# Tuning a nanobody against a HEPN domain protein

The target is a SAV-6107-like HEPN domain-containing protein from an unclassified Chloroflexota bacterium. The nanobody's site is mostly helical and mixes acidic side chains with nonpolar ones.

Target sequence: MRDLADAEVAGLSPDRRFLIAYEAALTLATVPLFCAGYETHGAGHHWVTFQLLPHFMGEAISEVATYFESCRTKRNVGTYDRGGEISETEAGELTAEVSDFKTQVENWLRAVHPEYT

Starting nanobody: QVQLVESGGSLVQPGGSLRLSCAASGRTYDIASIGWFRQAPGKEREFVAAIRWTGRRTNYADSAKGRFTLSRDNTKNTVYLQMNSLKPDDTAVYYCAASPTWRVTPDEEKYKYWGQGTQVTVSS

Co-folded model of the target and the binder:
Amino acid sequence: MRDLADAEVAGLSPDRRFLIAYEAALTLATVPLFCAGYETHGAGHHWVTFQLLPHFMGEAISEVATYFESCRTKRNVGTYDRGGEISETEAGELTAEVSDFKTQVENWLRAVHPEYT
Amino acid sequence: QVQLVESGGSLVQPGGSLRLSCAASGRTYDIASIGWFRQAPGKEREFVAAIRWTGRRTNYADSAKGRFTLSRDNTKNTVYLQMNSLKPDDTAVYYCAASPTWRVTPDEEKYKYWGQGTQVTVSS
């Protein structure tokens, strides 16, 4: 979404690109919650856990949900102000996986909730 | 459940090309990846290539690299296997299979749903 595009445009550090991609993943993860009737307005997406994704979207998302959860841990370590903890490869991998996750959410919406597509 | 239907298998001369299709229906949101496998007479089924349902990731067996290309049409729930430079050794029944694993794996034990197969014959 827009956060992913911002990461690509500005030539940001790997740490910053990782953070932007991670926040995009959180925003996308609110989609199944919203479709299930949860209120996601305001600060709701901050408590979103990727562990909920398989419950709403099925087993096919389980491995990527686990991967995003590991990224949450690494993002939290980065907030202790030790810049340079994220490699170019790690930032690029998360960015690519979030792009794939967006596509899978869209495929899921098309199949399960076509009224939102 | 997920249903898979292969099509496009045919008789072709060596050096020719074919495009196989794998059309998915049913609970397609349960698909994380699609694989192609093939079985020649008297041989064990072997991995050919696989693609993530989103279309971004692929995995090719050594025998397929450089000759076969996977693609996906998100609007039709269909995966294509473009096979170029076909050889007699490519003669087999080709099966598509669907897996809930996000990793694009050659391990056929990870594939839960299987199509009926389509015959590809490469002969003079």
């Amino acid at each position: 979404m827009r956060d992913l595009a911002d990461a690509e445009v500005a030539g940001l550090s790997p740490d910053r690109r990782f953070l932007i991609a991670y926040e995009a993943a959180l925003t996308l993860a609110t989609v199944p919650l919203f479709c299930a009737g949860y209120e996601t307005h305001g600060a709701g997406h901050h408590w979103v856990t990727f562990q909920l994704l398989p419950h709403f979207m099925g087993e096919a998302i389980s491995e990527v949900a686990t991967y995003f959860e590991s990224c949450r841990t690494k993002r939290n370590v980065g907030t202790y102000d030790r810049g340079g903890e994220i490699s170019e490869t790690e930032a690029g991998e998360l960015t690519a996986e979030v792009s794939d996750f967006k596509t899978q959410v869209e495929n899921w919406l098309r199949a399960v909730h076509p009224e939102y597509t | 459940q997920v249903q898979l239907v292969e099509s496009g298998g045919s008789l072709v001369q060596p050096g020719g090309s074919l495009r196989l299709s794998c059309a998915a229906s049913g609970r397609t949101y349960d698909i994380a990846s699609i694989g192609w496998f093939r079985q020649a007479p008297g041989k064990e089924r072997e991995f050919v290539a696989a693609i993530r349902w989103t279309g971004r990731r692929t995995n090719y067996a050594d025998s397929a690299k450089g000759r076969f290309t996977l693609s996906r049409d998100n609007t039709k729930n269909t995966v294509y296997l473009q096979m170029n430079s076909l050889k007699p050794d490519d003669t087999a029944v080709y099966y598509c299979a669907a897996s809930p694993t996000w990793r694009v794996t050659p391990d056929e034990e990870k594939y839960k749903y299987w199509g009926q197969g389509t015959q590809v014959t490469v002969s003079s």

All structures here are modeled, so every effect on binding is a prediction, not a measurement. Each step mutates the best nanobody so far, called the parent. Residues are numbered sequentially along each chain, not by an antibody scheme.

## Step 1

Arginine 52 to lysine in CDR2 comes with threonine 101 to serine in CDR3. Arg52 forms salt bridges with target Glu97 and Asp100, while Thr101 grazes target Glu63. How does binding respond?

Result: Predicted binding falls sharply, and no reliable pose emerges. Lysine keeps the charge but may not span both acids as arginine's broad tip does, though neither mutation is tested alone.

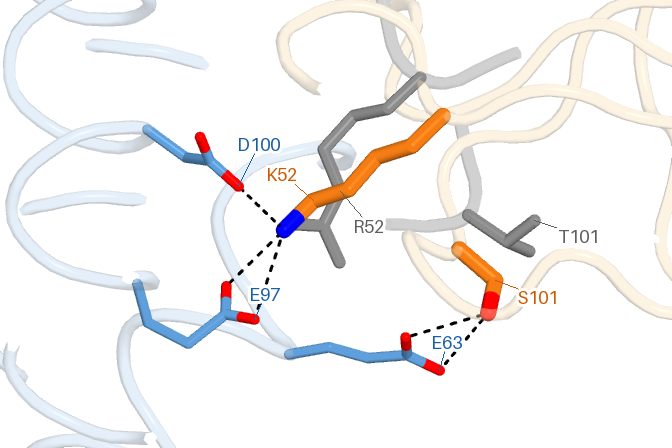
Arginine 52 to lysine and threonine 101 to serine, with old side chains gray, new ones orange, and target Glu63, Glu97 and Asp100 blue. Here and below, any dashes link polar atoms that lie close in one sampled model; a bond that most other predictions lack is treated as absent in the text.

## Step 2

Aspartate 30 to asparagine alters a CDR1 residue that brushes target Ala60. Is the variant a stronger binder?

Result: No, it is predicted to bind about as well, so the parent stays. Asn30 makes the same faint contact, suggesting that the charge matters little here.

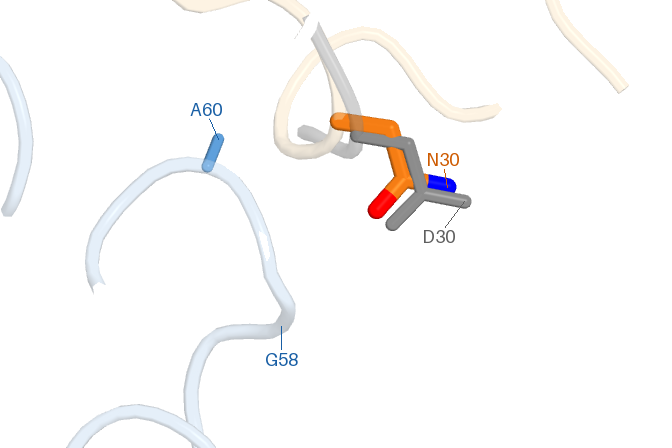
Aspartate 30 to asparagine, near target Gly58 and Ala60.

## Step 3

Arginine 56 to valine replaces a CDR2 side chain that lies against target Asp100 and forms a salt bridge with it. Is the variant worse than the parent?

Result: Yes, it is predicted to be far worse, with no convincing pose. Short, uncharged valine cannot make the salt bridge, which probably explains the drop.

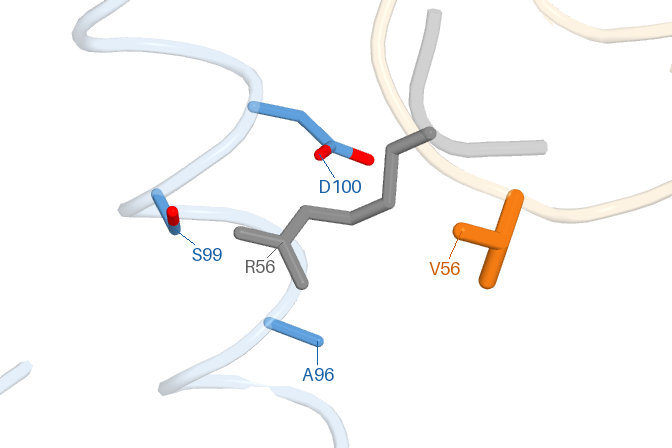
Arginine 56 to valine, with target Ala96, Ser99 and Asp100.

## Step 4

Tryptophan 53 to tyrosine joins arginine 56 to lysine in CDR2. Trp53 skims target Gln104 and Asn107, and Arg56 pairs with target Asp100. True or false: the variant binds less well than the parent?

Result: True, modeled binding is weaker. Tyr53 has no steady contact, and Lys56 only grazes target Asp100. Binder Thr54 also lets go of that aspartate, hydrogen-bonding to target Gln104 instead. Positive charge alone seems insufficient at position 56, although Tyr53 may share the blame.

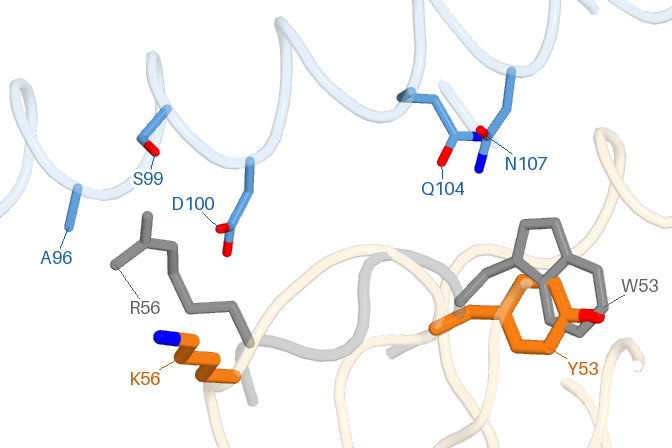
Arginine 56 to lysine and tryptophan 53 to tyrosine, with target Asp100, Gln104 and Asn107.

## Step 5

Tyrosine 29 to tryptophan in CDR1 accompanies lysine 112 to serine in CDR3. Tyr29 rests on target Trp108, Ala111 and Val112, while Lys112 just reaches target Glu59. Should the pair go into affinity maturation?

Result: Yes, it is predicted to boost binding, and this becomes the parent. Trp29 meets the same nonpolar patch, and Ser112 makes no lasting contact. The larger ring may cover the patch better, but the two effects cannot be separated.

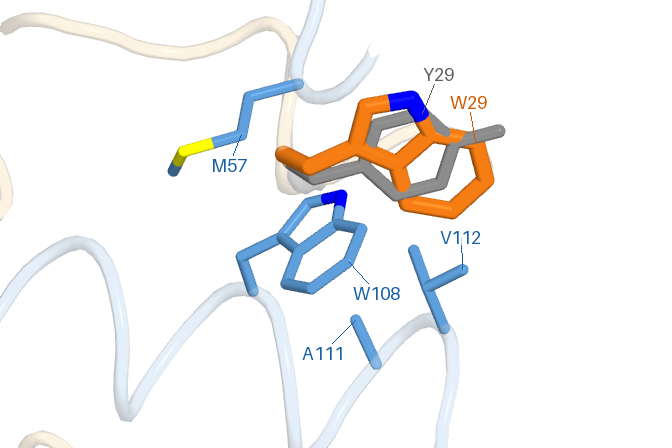
Tyrosine 29 to tryptophan, with target Met57, Trp108, Ala111 and Val112.

## Step 6

Threonine 54 to histidine is paired with threonine 101 to asparagine. In CDR2, Thr54 hydrogen-bonds to target Asp100 and nestles against it, Thr103 and Gln104. Thr101 lightly touches target Glu63. What's the verdict?

Result: Unfavorable, with much weaker predicted binding and no dependable pose. Histidine may be too bulky for threonine's niche, though Asn101 could contribute.

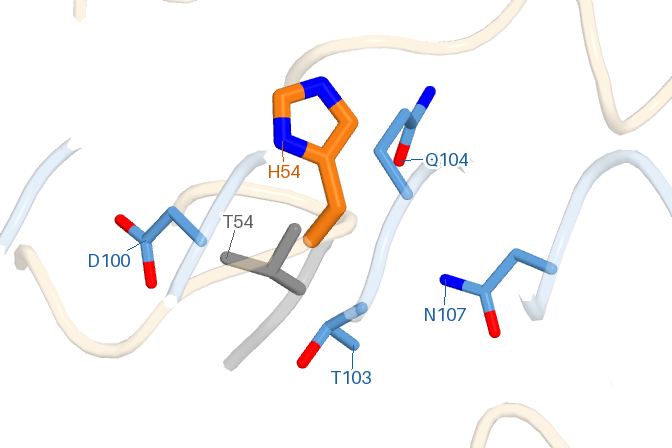
Threonine 54 to histidine, laid onto the parent's pose, with target Asp100, Thr103, Gln104 and Asn107.

## Step 7

Aspartate 30 to asparagine returns on the current parent, where Asp30 skirts target Gly58, Glu59 and Ala60. What is the impact?

Result: Computed binding is essentially unaffected, and the parent is kept. Asn30 also brushes target Met57, and binder Pro100 settles against target Glu59, without evident benefit.

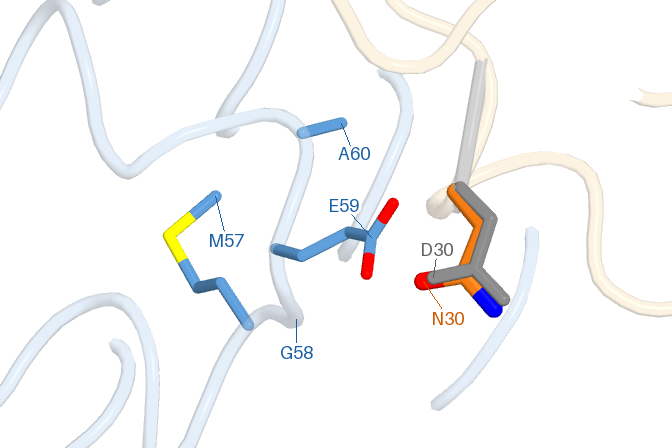
Aspartate 30 to asparagine, beside target Met57, Gly58, Glu59 and Ala60.

## Step 8

Tryptophan 29 to tyrosine comes with arginine 56 to glutamate. Trp29 covers the target's nonpolar patch, and Arg56 bridges to target Asp100. Is this a stronger binder?

Result: No, it is predicted to be far weaker and lacks a reliable pose. Glutamate probably repels target Asp100, and the reversion may give up some packing.

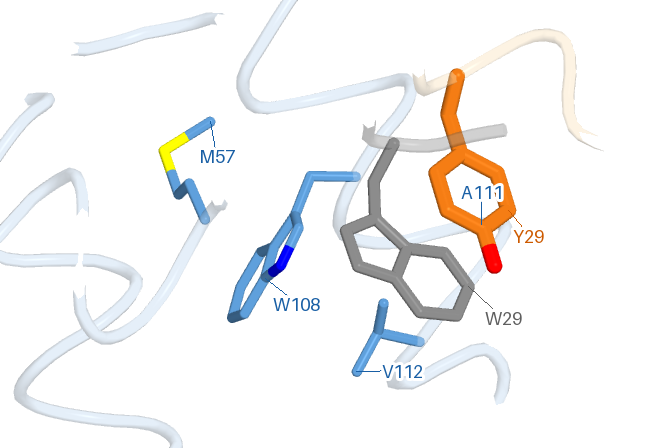
Tryptophan 29 to tyrosine, with target Met57, Trp108, Ala111 and Val112.

## Step 9

Arginine 103 to alanine trims a CDR3 residue whose backbone hydrogen-bonds to target Glu63. Does the variant bind worse than the parent?

Result: Yes, far worse in the model, with no credible pose. Alanine could make the same backbone bond, so that contact doesn't explain the loss. A large side chain may help support the loop.

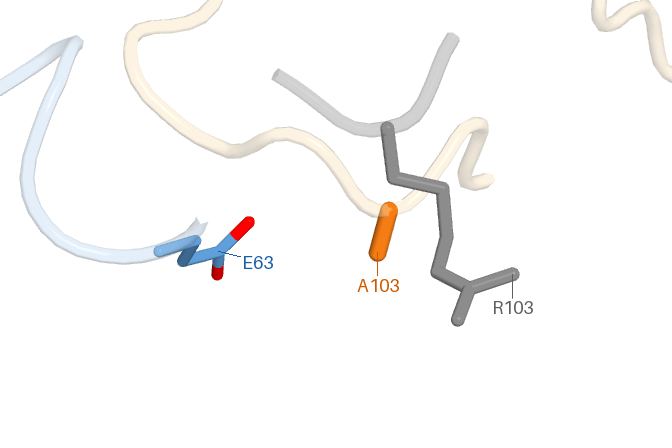
Arginine 103 to alanine, beside target Glu63.

## Step 10

Arginine 103 to tyrosine changes the same residue, still bonded through its backbone to target Glu63. True or false: the variant no longer binds as well as the parent?

Result: False, it is predicted to bind better and becomes the parent. Tyr103 keeps the bond and lies against target Glu63, while binder Trp102 trades its packing there for target Ile61 and Phe101. The tyrosine ring plausibly adds contact surface and helps seat its neighbor.

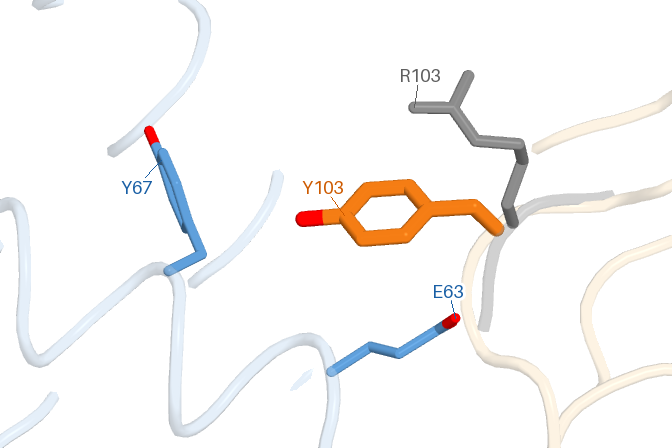
Arginine 103 to tyrosine, with target Glu63 and Tyr67.

## Step 11

Threonine 101 to leucine joins tyrosine 103 to serine. Thr101 grazes target Glu63, which Tyr103 both leans on and bonds to. Should these mutations be carried forward?

Result: No, they are predicted to undermine binding severely, leaving no trustworthy pose. This fits a need for bulk at position 103, although Leu101 may also interfere.

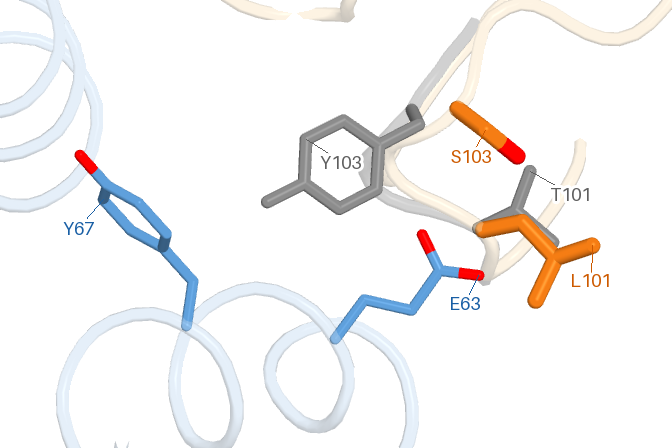
Tyrosine 103 to serine and threonine 101 to leucine, with target Glu63 and Tyr67.

## Step 12

Proline 100 to leucine accompanies threonine 101 to serine in CDR3. Pro100 sits against target Glu59, and Thr101 brushes target Glu63. What's the verdict?

Result: Favorable, with stronger predicted binding, making this the parent. Leu100 contacts target Glu59 and Ala60, while Ser101 stays peripheral. Binder Asp30 now rests on target Gly58 and hydrogen-bonds to the backbone of Glu59 and Ala60, though binder Trp102 loses target Phe101. Together, the mutations may let CDR1 and CDR3 fit more closely.

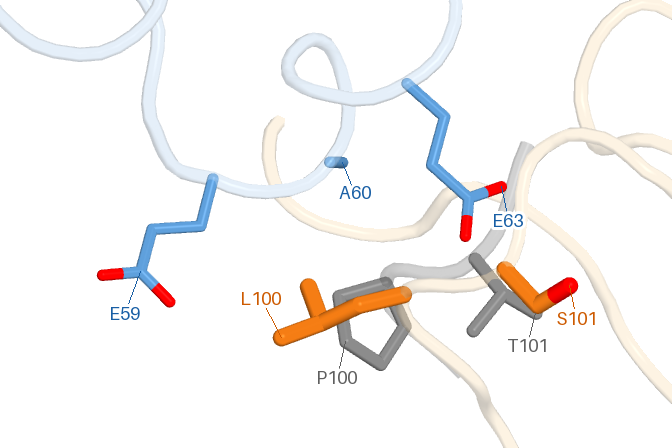
Proline 100 to leucine and threonine 101 to serine, with target Glu59, Ala60 and Glu63.

## Step 13

Threonine 54 to glycine comes with tryptophan 102 to threonine. Thr54 contacts target Asp100, Thr103 and Gln104. Trp102 lies among target Ile61, Val64, Asp100 and Gln104, and hydrogen-bonds to Glu97 and Glu63. What happens to binding?

Result: Predicted strength drops steeply, and the pose is uncertain. Both mutations shrink well-connected side chains, so either could be responsible.

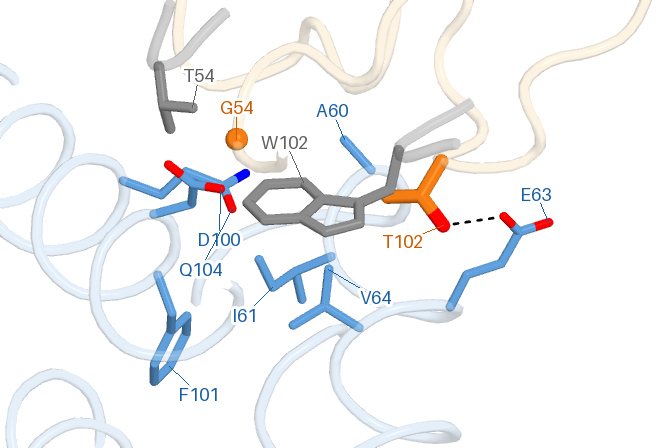
Tryptophan 102 to threonine and threonine 54 to glycine, with target Ile61, Val64, Asp100 and Gln104.

## Step 14

Arginine 52 to asparagine joins leucine 100 to methionine. Arg52 bridges target Glu97 and Asp100, while Leu100 rests on target Glu59 and Ala60. Is the variant stronger?

Result: No, it is expected to bind far more weakly, with no clear pose. Losing the salt bridges is the likelier cause, but methionine's own effect is unknown.

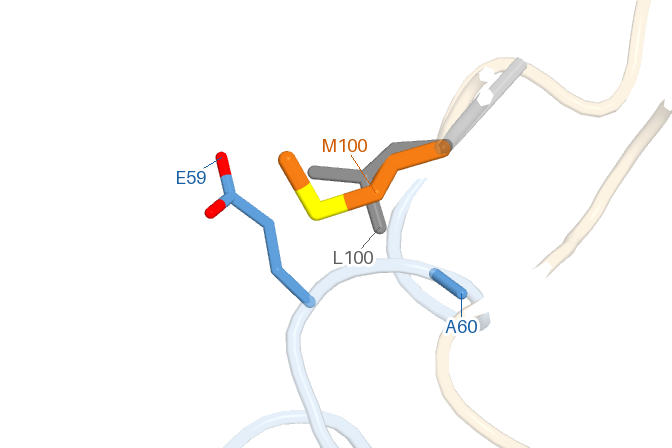
Leucine 100 to methionine, beside target Glu59 and Ala60.

## Step 15

Arginine 52 to glycine accompanies tyrosine 103 to phenylalanine. Arg52 pairs with target Glu97 and Asp100, and Tyr103 holds target Glu63. Is the variant worse than the parent?

Result: Yes, predicted binding is far worse, without a reliable pose, so the parent stays. Phenylalanine preserves the ring, making the missing arginine the main suspect.

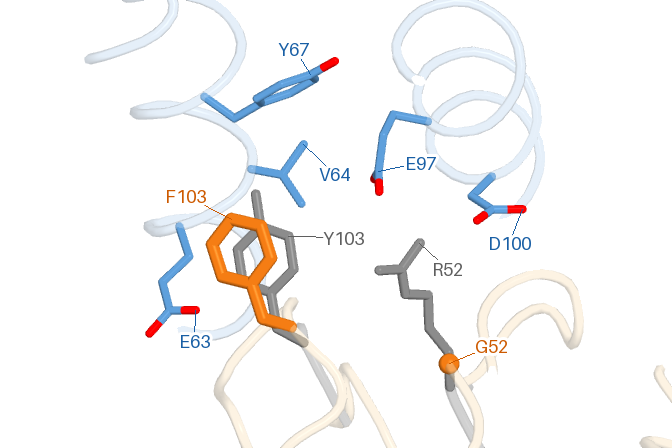
Tyrosine 103 to phenylalanine and arginine 52 to glycine, with target Glu63, Tyr67, Glu97 and Asp100.

## What this target wants

The best design comes from step 12 and is predicted to bind far better than the start. It carries tyrosine 29 to tryptophan, proline 100 to leucine, threonine 101 to serine, arginine 103 to tyrosine and lysine 112 to serine.

Final nanobody: QVQLVESGGSLVQPGGSLRLSCAASGRTWDIASIGWFRQAPGKEREFVAAIRWTGRRTNYADSAKGRFTLSRDNTKNTVYLQMNSLKPDDTAVYYCAASLSWYVTPDEEKYSYWGQGTQVTVSS

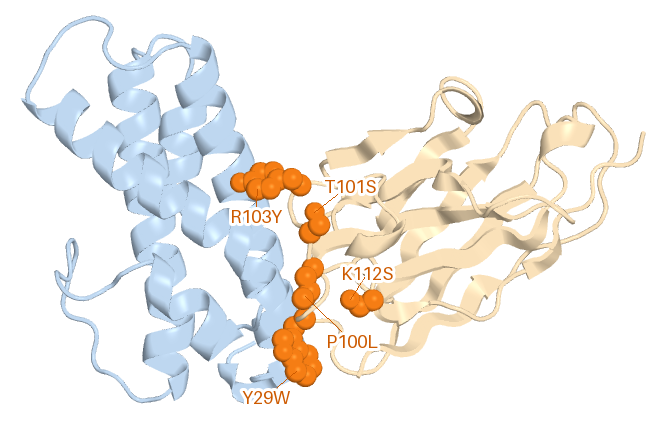
The final complex, with the target pale blue, the binder pale orange and the changed side chains as orange spheres.

The predictions favor arginines at binder positions 52 and 56, facing the target's acidic pair of Glu97 and Asp100, with a compact, hydrogen-bonding threonine at 54. Binder Arg57 also pairs with target Glu97 but is untested.

Elsewhere they favor large side chains that pack well: binder Trp102 between the target's helices and Tyr103 against target Glu63. Binder Trp29 on the nonpolar patch and Leu100 at target Ala60 also look useful, though each arrives with a second mutation.

The models argue against shrinking binder position 103 or replacing Arg56. Paired mutations also caution against replacing Arg52, Thr54 or Trp102, and against assuming that lysine can stand in for arginine.